The target is a bacterial RNA 2',3'-cyclic phosphodiesterase: MPRLFTGIEVPESMADDLSRLQGGLSSARWIDPEDFHISLRFIGDVDVRTANDVADMLYAVKKRPLEVTLSGLGSFGGDKPRSLFIEVKQSQPLMELQAEQERIMRRVGLPPETRKFKPHVTLARLGRDASARDVADWIALRGLFLSRTFFVPRFVLFSAKEVVGGGPYLVEEAYTLAA

The starting nanobody, numbered sequentially rather than by an antibody scheme: EVQLVESGGGVVQPGGSLRLSCAASGFTFSGYAMYWYRQAAGIERELIASILITGITLYVKSVKGRFTISRDNSENTMYLQMNSLRAEDTGLYYCAKRNPSAILGRPATRSGGLYWGQGTLVTVSS

Backbone model:
Amino acid sequence: MPRLFTGIEVPESMADDLSRLQGGLSSARWIDPEDFHISLRFIGDVDVRTANDVADMLYAVKKRPLEVTLSGLGSFGGDKPRSLFIEVKQSQPLMELQAEQERIMRRVGLPPETRKFKPHVTLARLGRDASARDVADWIALRGLFLSRTFFVPRFVLFSAKEVVGGGPYLVEEAYTLAA
Amino acid sequence: EVQLVESGGGVVQPGGSLRLSCAASGFTFSGYAMYWYRQAAGIERELIASILITGITLYVKSVKGRFTISRDNSENTMYLQMNSLRAEDTGLYYCAKRNPSAILGRPATRSGGLYWGQGTLVTVSS
């Protein structure tokens, strides 16, 4: 069964910039810069019939191209950090794009997403041996990362070949934003 | 060669009914979502009903409750039953399918656009 989600690609020049932040934390499994992305709507494991309906119905998205701003480093997991990320600023166009995709996924018959949408780019996944102190120190040493903005002309439907996260991801379909 | 041929259009009084058909050939019909669009004079084509591969049906508000989309995969045919017709339903009715780019388990044409039939005219007038 294909494992699907929608997202925004990170341009190569931006991925290069983010890759320079990677390294210096032995507990980290660093995400391949070619797999950097912003997830919009997790879809999960679906049969081929549902997957093809998802792909077709995403053409109903009618949103204009937007800009995305990467802002600051963070980690998820609190005292047991699980990942390192760059935060994406929540803008009205980005939040509306995600909300439209949520509406379309419900019309295709998928259950509603219950988690709050927190846009980000994952830089690393962290093992059980990750220290909250080491993560905090890693972030502090890089805490002057200046925000970066890039133009988003399309969103994509990704599939994952691996059951576990972190890539590689395949672009199954791309959708131009031209509404 | 993909072919979509609409039929069943005609002249009907307000409150009347029509059943449109779309005969499909040149592709594996059951593997595609199918769509009905309509176009009134001087207006862009609008999507009015969808029938998904999974069998889910979707309608725009202006036709929901009055129109019913269905398909018969053994006959490669899609239908639109139109009841309680109104003057504003007048227009050309098109069936459509998407030509996917490389999509999950389907033969792909590397086009993400819609393929249209020729249309069938529906006129609702007294």

Every structure and change in binding described here is a computed prediction, not a measurement.

## Round 1: R106Q

The binder's Arg106, in CDR3, lies against target Asn52 and forms a salt bridge with target Asp56. What does R106Q do?

The modelled interface deteriorates sharply. Glutamine finds no lasting partner, and the nanobody shifts, losing some CDR2 contacts while its Arg98 pairs with target Glu173. The lost charge probably helped hold the starting pose.

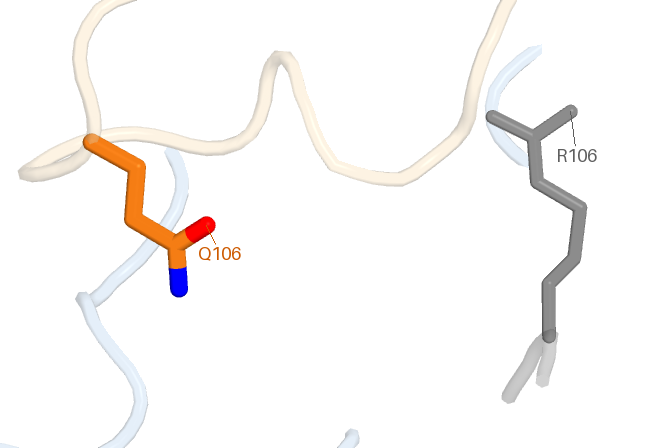
R106Q with the old binder laid onto the new pose, old side chain gray and new orange; target residues, blue elsewhere, are too distant to draw. Each close-up shows one of several predicted models, with close polar atoms joined by dashes; the description keeps to bonds found in a majority of the models.

## Round 2: L52I

In CDR2, binder Leu52 nestles against target Asp53 and Met57. Does swapping it for its isomer, L52I, matter?

It is predicted to impair binding severely, leaving no reliable placement on the target. Branching closer to the backbone may spoil a close fit.

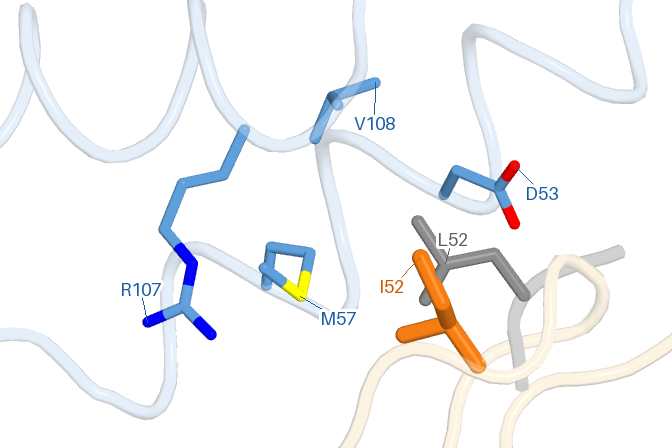
L52I with target Asp53, Met57, Arg107 and Val108.

## Round 3: R98L+I103L

In the binder's CDR3, Arg98 rests on target Tyr59 and Ile103 on target Glu173. How does R98L+I103L fare?

The pair is predicted to be very harmful. No convincing complex emerges, and neither edit can be singled out as the cause.

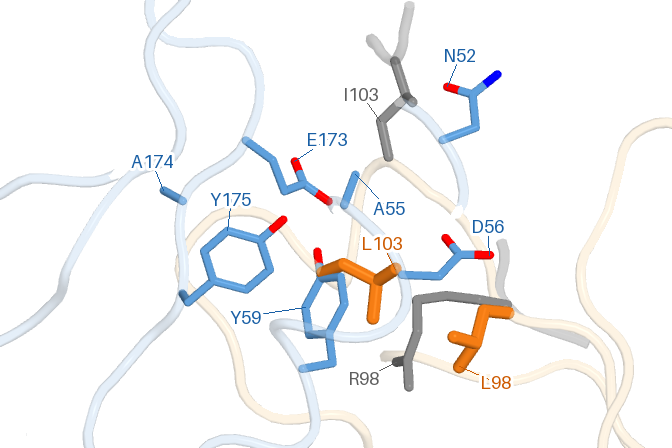
R98L+I103L laid onto the parent's pose, with target Asn52, Ala55, Asp56, Tyr59, Glu173, Ala174 and Tyr175.

## Round 4: R98Y

What if R98Y puts an aromatic ring where binder Arg98 meets target Tyr59?

Predicted binding falls steeply, and the pose becomes uncertain. A rigid ring may fit poorly where a flexible chain lay.

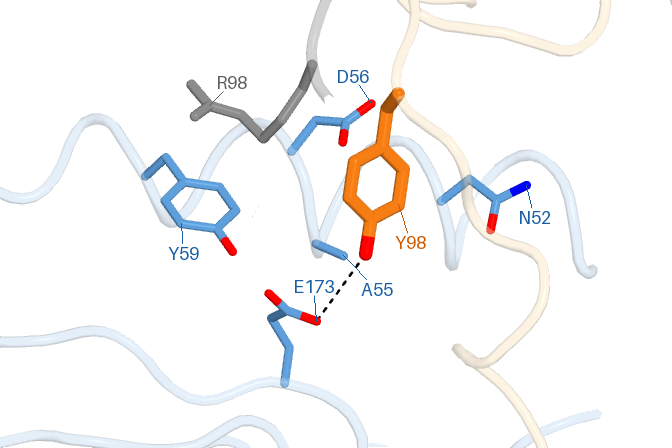
R98Y with target Asn52, Ala55, Asp56, Tyr59 and Glu173.

## Round 5: I53H

Binder Ile53 touches target Arg49, Asn52 and Asp53, and its backbone hydrogen-bonds to the first and third. What comes of I53H?

The modelled interface deteriorates badly, with no dependable binding position. Histidine's polar ring may be awkward so close to the target helix.

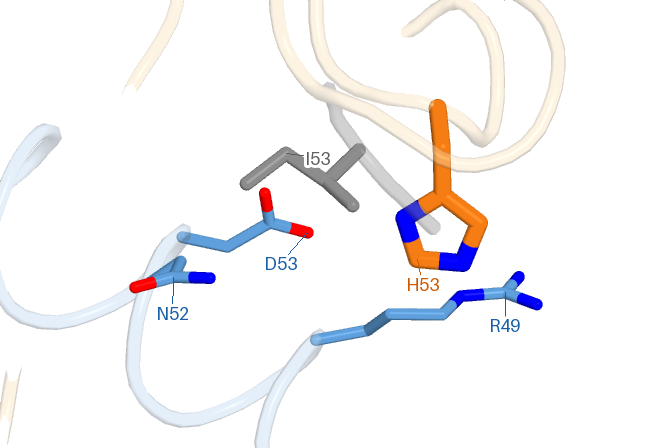
I53H beside target Arg49, Asn52 and Asp53.

## Round 6: R98G

R98G removes the binder side chain that leans on target Tyr59. How does the complex respond?

The edit is predicted to impair binding greatly, and the nanobody has no clear placement. Lost packing and a looser CDR3 backbone could both contribute.

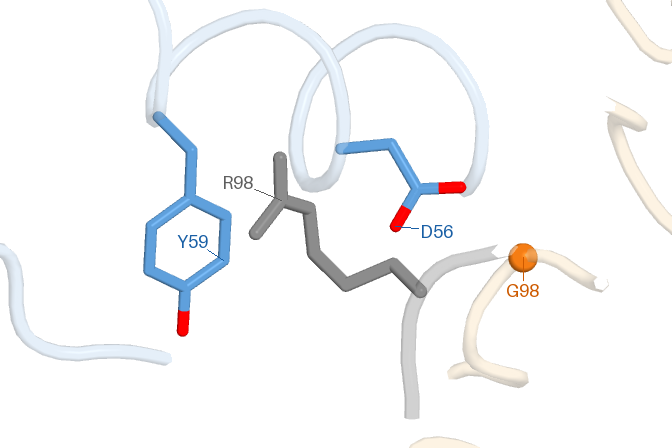
R98G with target Asp56 and Tyr59.

## Round 7: R98E+G112T

Binder Arg98 contacts target Tyr59, which binder Gly112 only grazes. What happens with R98E+G112T?

Together they are predicted to be very harmful, and no trustworthy pose remains. Glutamate may be repelled by nearby target Asp56, though the threonine could also be responsible.

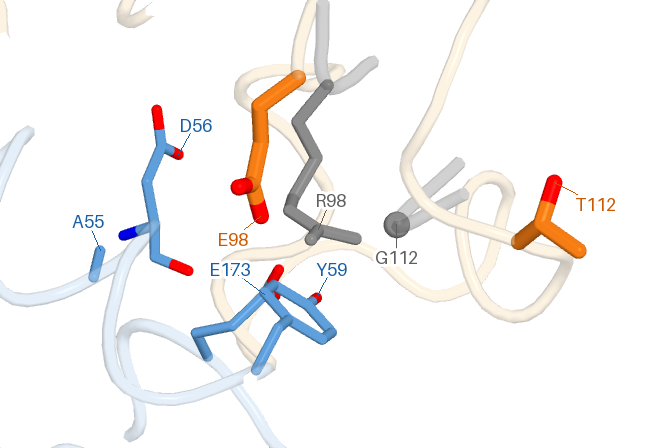
R98E+G112T laid onto the parent's pose, with target Ala55, Asp56, Tyr59 and Glu173.

## Round 8: I53N+R98S

Binder Ile53 sits against target Arg49, Asn52 and Asp53, and binder Arg98 against target Tyr59. How do the small polar residues of I53N+R98S compare?

The modelled interface deteriorates markedly, leaving no contacts firm enough to interpret. Packing may be lost at either site or both.

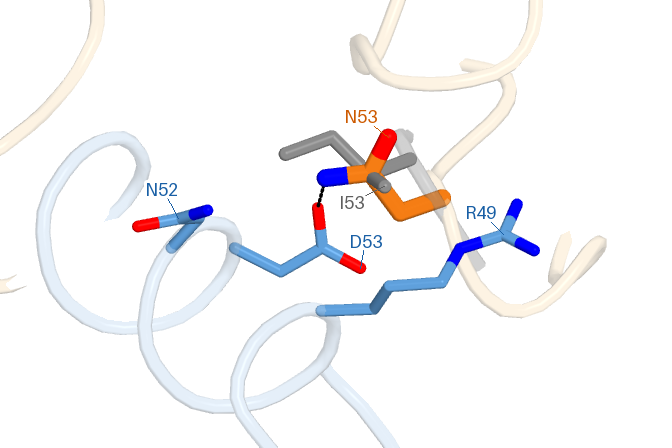
The I53N edit with target Arg49, Asn52 and Asp53.

## Round 9: A102G

Binder Ala102, in CDR3, just brushes target Glu172. What does removing its methyl group with A102G do?

It is predicted to improve binding, and this variant becomes the parent. Gly102 has no consistent target partner, so contacts don't explain the gain. Glycine may let the loop bend more comfortably.

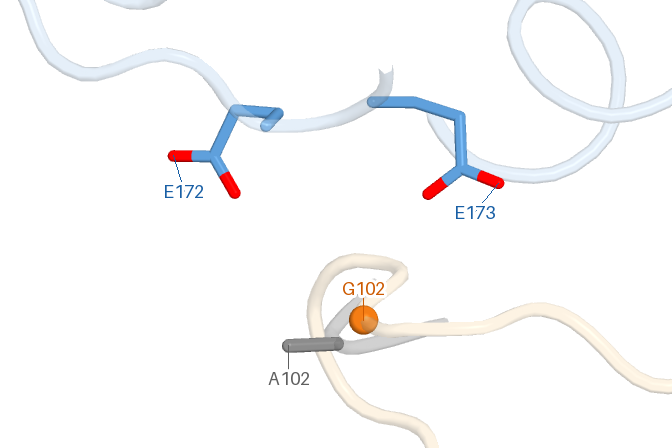
A102G near target Glu172 and Glu173.

## Round 10: R98K

R98K keeps the positive charge of binder Arg98, the neighbor of target Tyr59. How does lysine compare?

It is predicted to be very harmful, with no settled pose. Charge alone seems insufficient here, and arginine's reach or flat tip may matter in this parent.

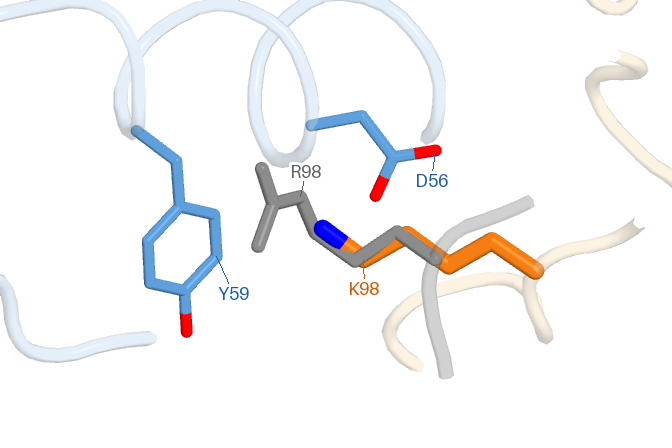
R98K with target Asp56 and Tyr59.

## Round 11: G31D+I53A

Binder Gly31, in CDR1, has no regular target contact, while binder Ile53 touches target Arg49, Asn52 and Asp53. What follows from G31D+I53A?

The modelled interface improves, and both edits join the parent. Asp31 forms a salt bridge with target Arg49 and a backbone hydrogen bond to target Asn52. Ala53 still touches that arginine and keeps the backbone bond to target Asp53.

Binder Ser30 now also hydrogen-bonds to target Arg49, while binder Arg106 gives up its salt bridge. Surrounding the target's arginine with polar partners plausibly outweighs that loss, though the two edits' shares can't be separated.

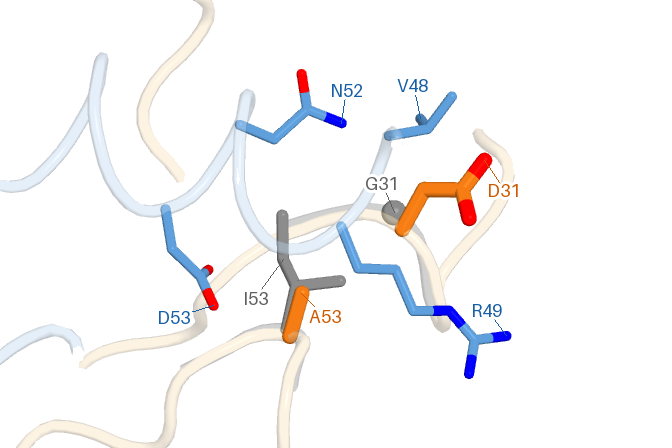
G31D+I53A with target Val48, Arg49, Asn52 and Asp53.

## Round 12: R98L

Binder Arg98 now lies against both Asp56 and Tyr59 of the target. What does R98L do on its own?

It is predicted to be harmless but no better, so the parent stays. Leu98 retains the contact with target Asp56 and loses Tyr59. Perhaps the added CDR1 contacts make this parent less reliant on the arginine.

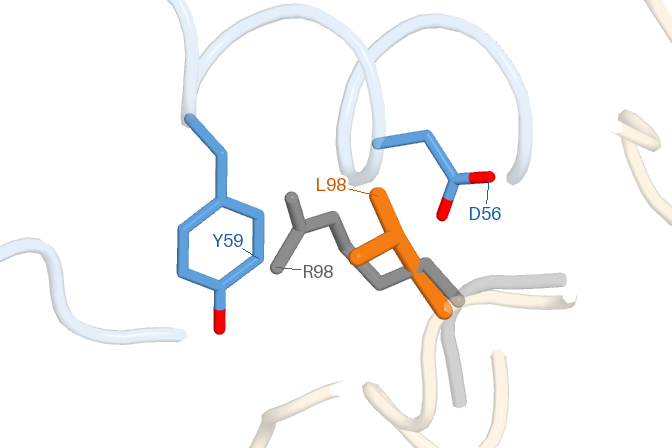
R98L with target Asp56 and Tyr59.

## Round 13: R98P+R106H

Binder Arg98 touches target Asp56 and Tyr59, and binder Arg106 hydrogen-bonds to target Asn52. How does R98P+R106H turn out?

The modelled interface deteriorates sharply. Pro98 reaches only target Asp56, and His106 merely skims target Glu172. Proline may distort the base of CDR3, or the missing hydrogen bond may be costly.

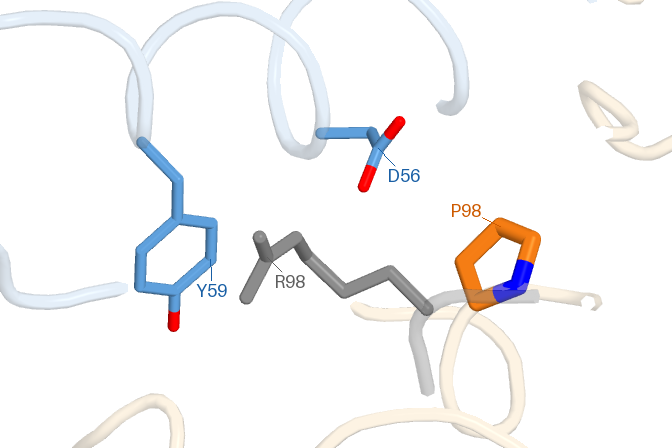
The R98P edit with target Asp56 and Tyr59.

## Round 14: G112H

Binder Gly112 sits at the fringe of target Tyr59 and Glu173. What if G112H gives it a side chain?

Predicted binding is essentially unchanged, and the edit is not kept. His112 presses against target Tyr59 and hydrogen-bonds to it, but binder Leu104 loses touch with target Val48. Gain and loss may cancel.

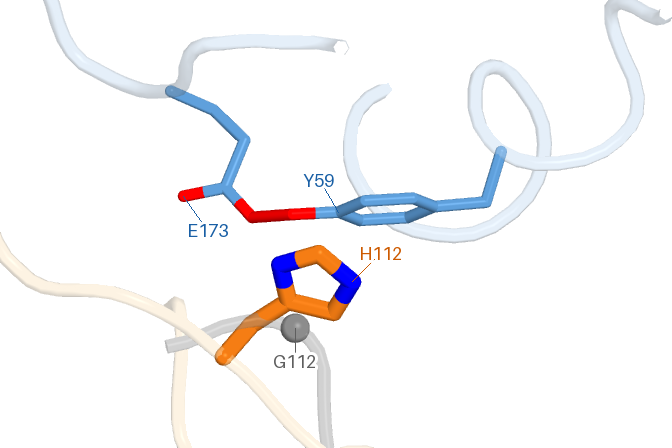
G112H with target Tyr59 and Glu173.

## Round 15: A33K+R98M

Binder Ala33, in CDR1, lightly touches target Asp53 and Asp56, while binder Arg98 rests on target Asp56 and Tyr59. What does A33K+R98M bring?

The combination is predicted to impair binding severely, with no credible pose. Lysine may be too large despite its acidic neighbors, but methionine's part is unknown.

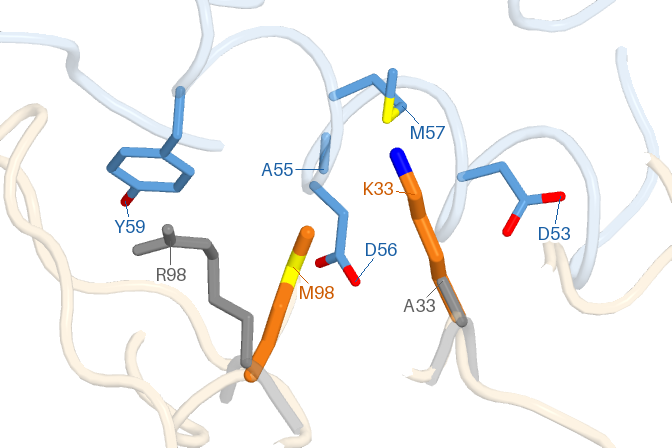
A33K+R98M laid onto the parent's pose, with target Asp53, Ala55, Asp56, Met57 and Tyr59.

## Round 16: R98V

What happens when R98V places a short, branched side chain where binder Arg98 meets target Asp56 and Tyr59?

The edit is predicted to be harmful. Val98 touches both residues, so the contacts offer no explanation. Since leucine is tolerated in this parent, valine's shorter reach or earlier branching may be the difficulty.

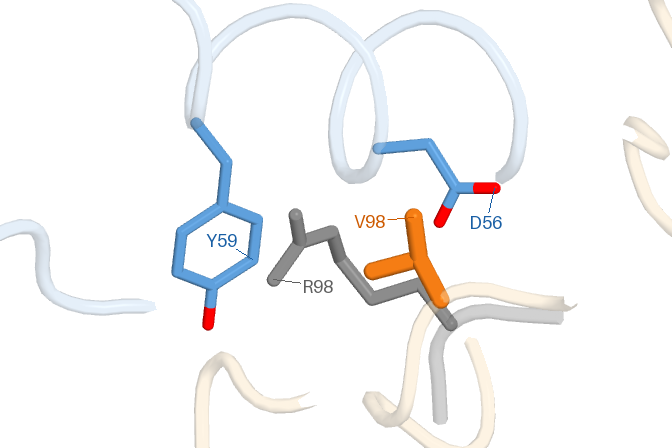
R98V with target Asp56 and Tyr59.

## Round 17: Y32H

Binder Tyr32, in CDR1, leans on target Asn52. Does the smaller ring of Y32H make a difference?

The modelled interface holds about level, and the parent keeps its tyrosine. His32 only grazes target Asn52, while binder Gly112 gains a backbone hydrogen bond to target Tyr59. The tyrosine's packing may be minor, or offset by that bond.

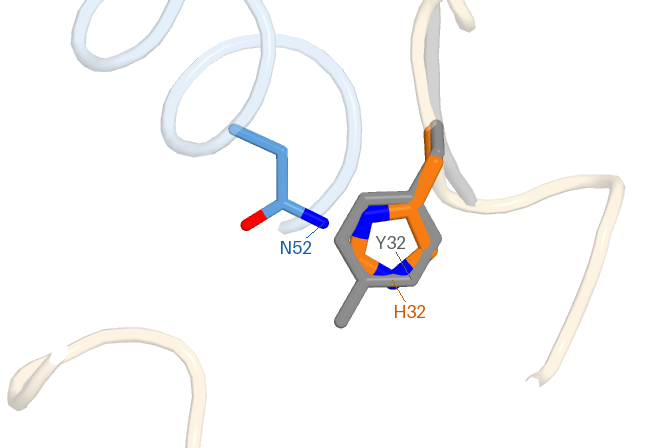
Y32H beside target Asn52.

## Round 18: P100L

Binder Pro100, in CDR3, makes no sustained contact with the target. What does P100L change?

It is predicted to be helpful, and is carried forward. Leu100 settles against target Asn52, Ala55, Asp56 and Tyr59. Binder Tyr35 gains packing against target Asp56, binder Arg98 forms a salt bridge with the same aspartate, and binder Ser111 hydrogen-bonds to target Glu173. Leucine probably fills space along the helix face, and removing proline may also let the loop adjust.

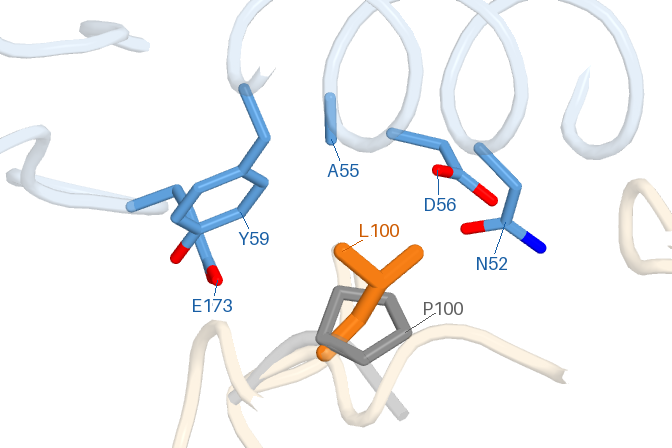
P100L with target Asn52, Ala55, Asp56, Tyr59 and Glu173.

## What this target wants

The best design carries G31D+I53A+P100L+A102G and is predicted to bind far better than the start, with a confidently modelled interface: EVQLVESGGGVVQPGGSLRLSCAASGFTFSDYAMYWYRQAAGIERELIASILATGITLYVKSVKGRFTISRDNSENTMYLQMNSLRAEDTGLYYCAKRNLSGILGRPATRSGGLYWGQGTLVTVSS

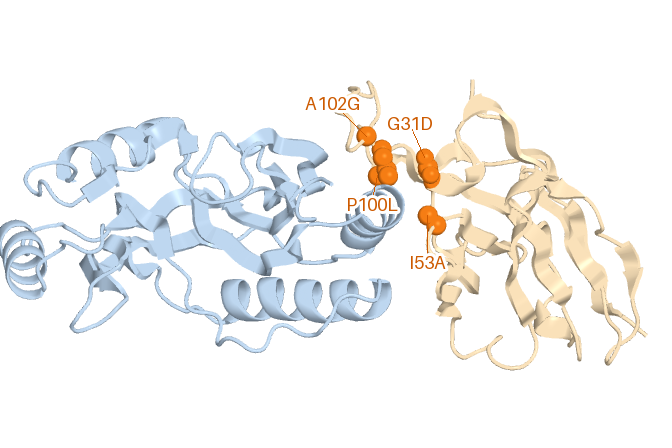
The final complex, target pale blue and binder pale orange, with side chains that differ from the start as orange spheres.

The predictions favor a binder that follows the target's helical stretch from Arg49 to Tyr59. At one end, they favor an acidic residue at binder position 31, paired with target Arg49, together with a small one at 53. Binder Leu52 covers target Met57, and binder Thr54 hydrogen-bonds to target Asp53.

Further along, they favor a hydrophobic leucine at binder position 100 and glycine at 102. Binder Tyr35 and Arg98 engage target Asp56, while binder Ser101 and Ser111 supply hydrogen bonds to target Glu173. Arginine is the safest choice at binder position 98, matched only by leucine in a later parent. Binder positions 32 and 112 accept histidine without predicted gain.

The predictions argue against giving the binder isoleucine at 52, histidine at 53, or tyrosine, glycine, lysine or valine at 98. Glutamine at 106 is also disfavored in the starting design, although a later parent manages without that position's salt bridge, so a contact's value appears to depend on the interface around it.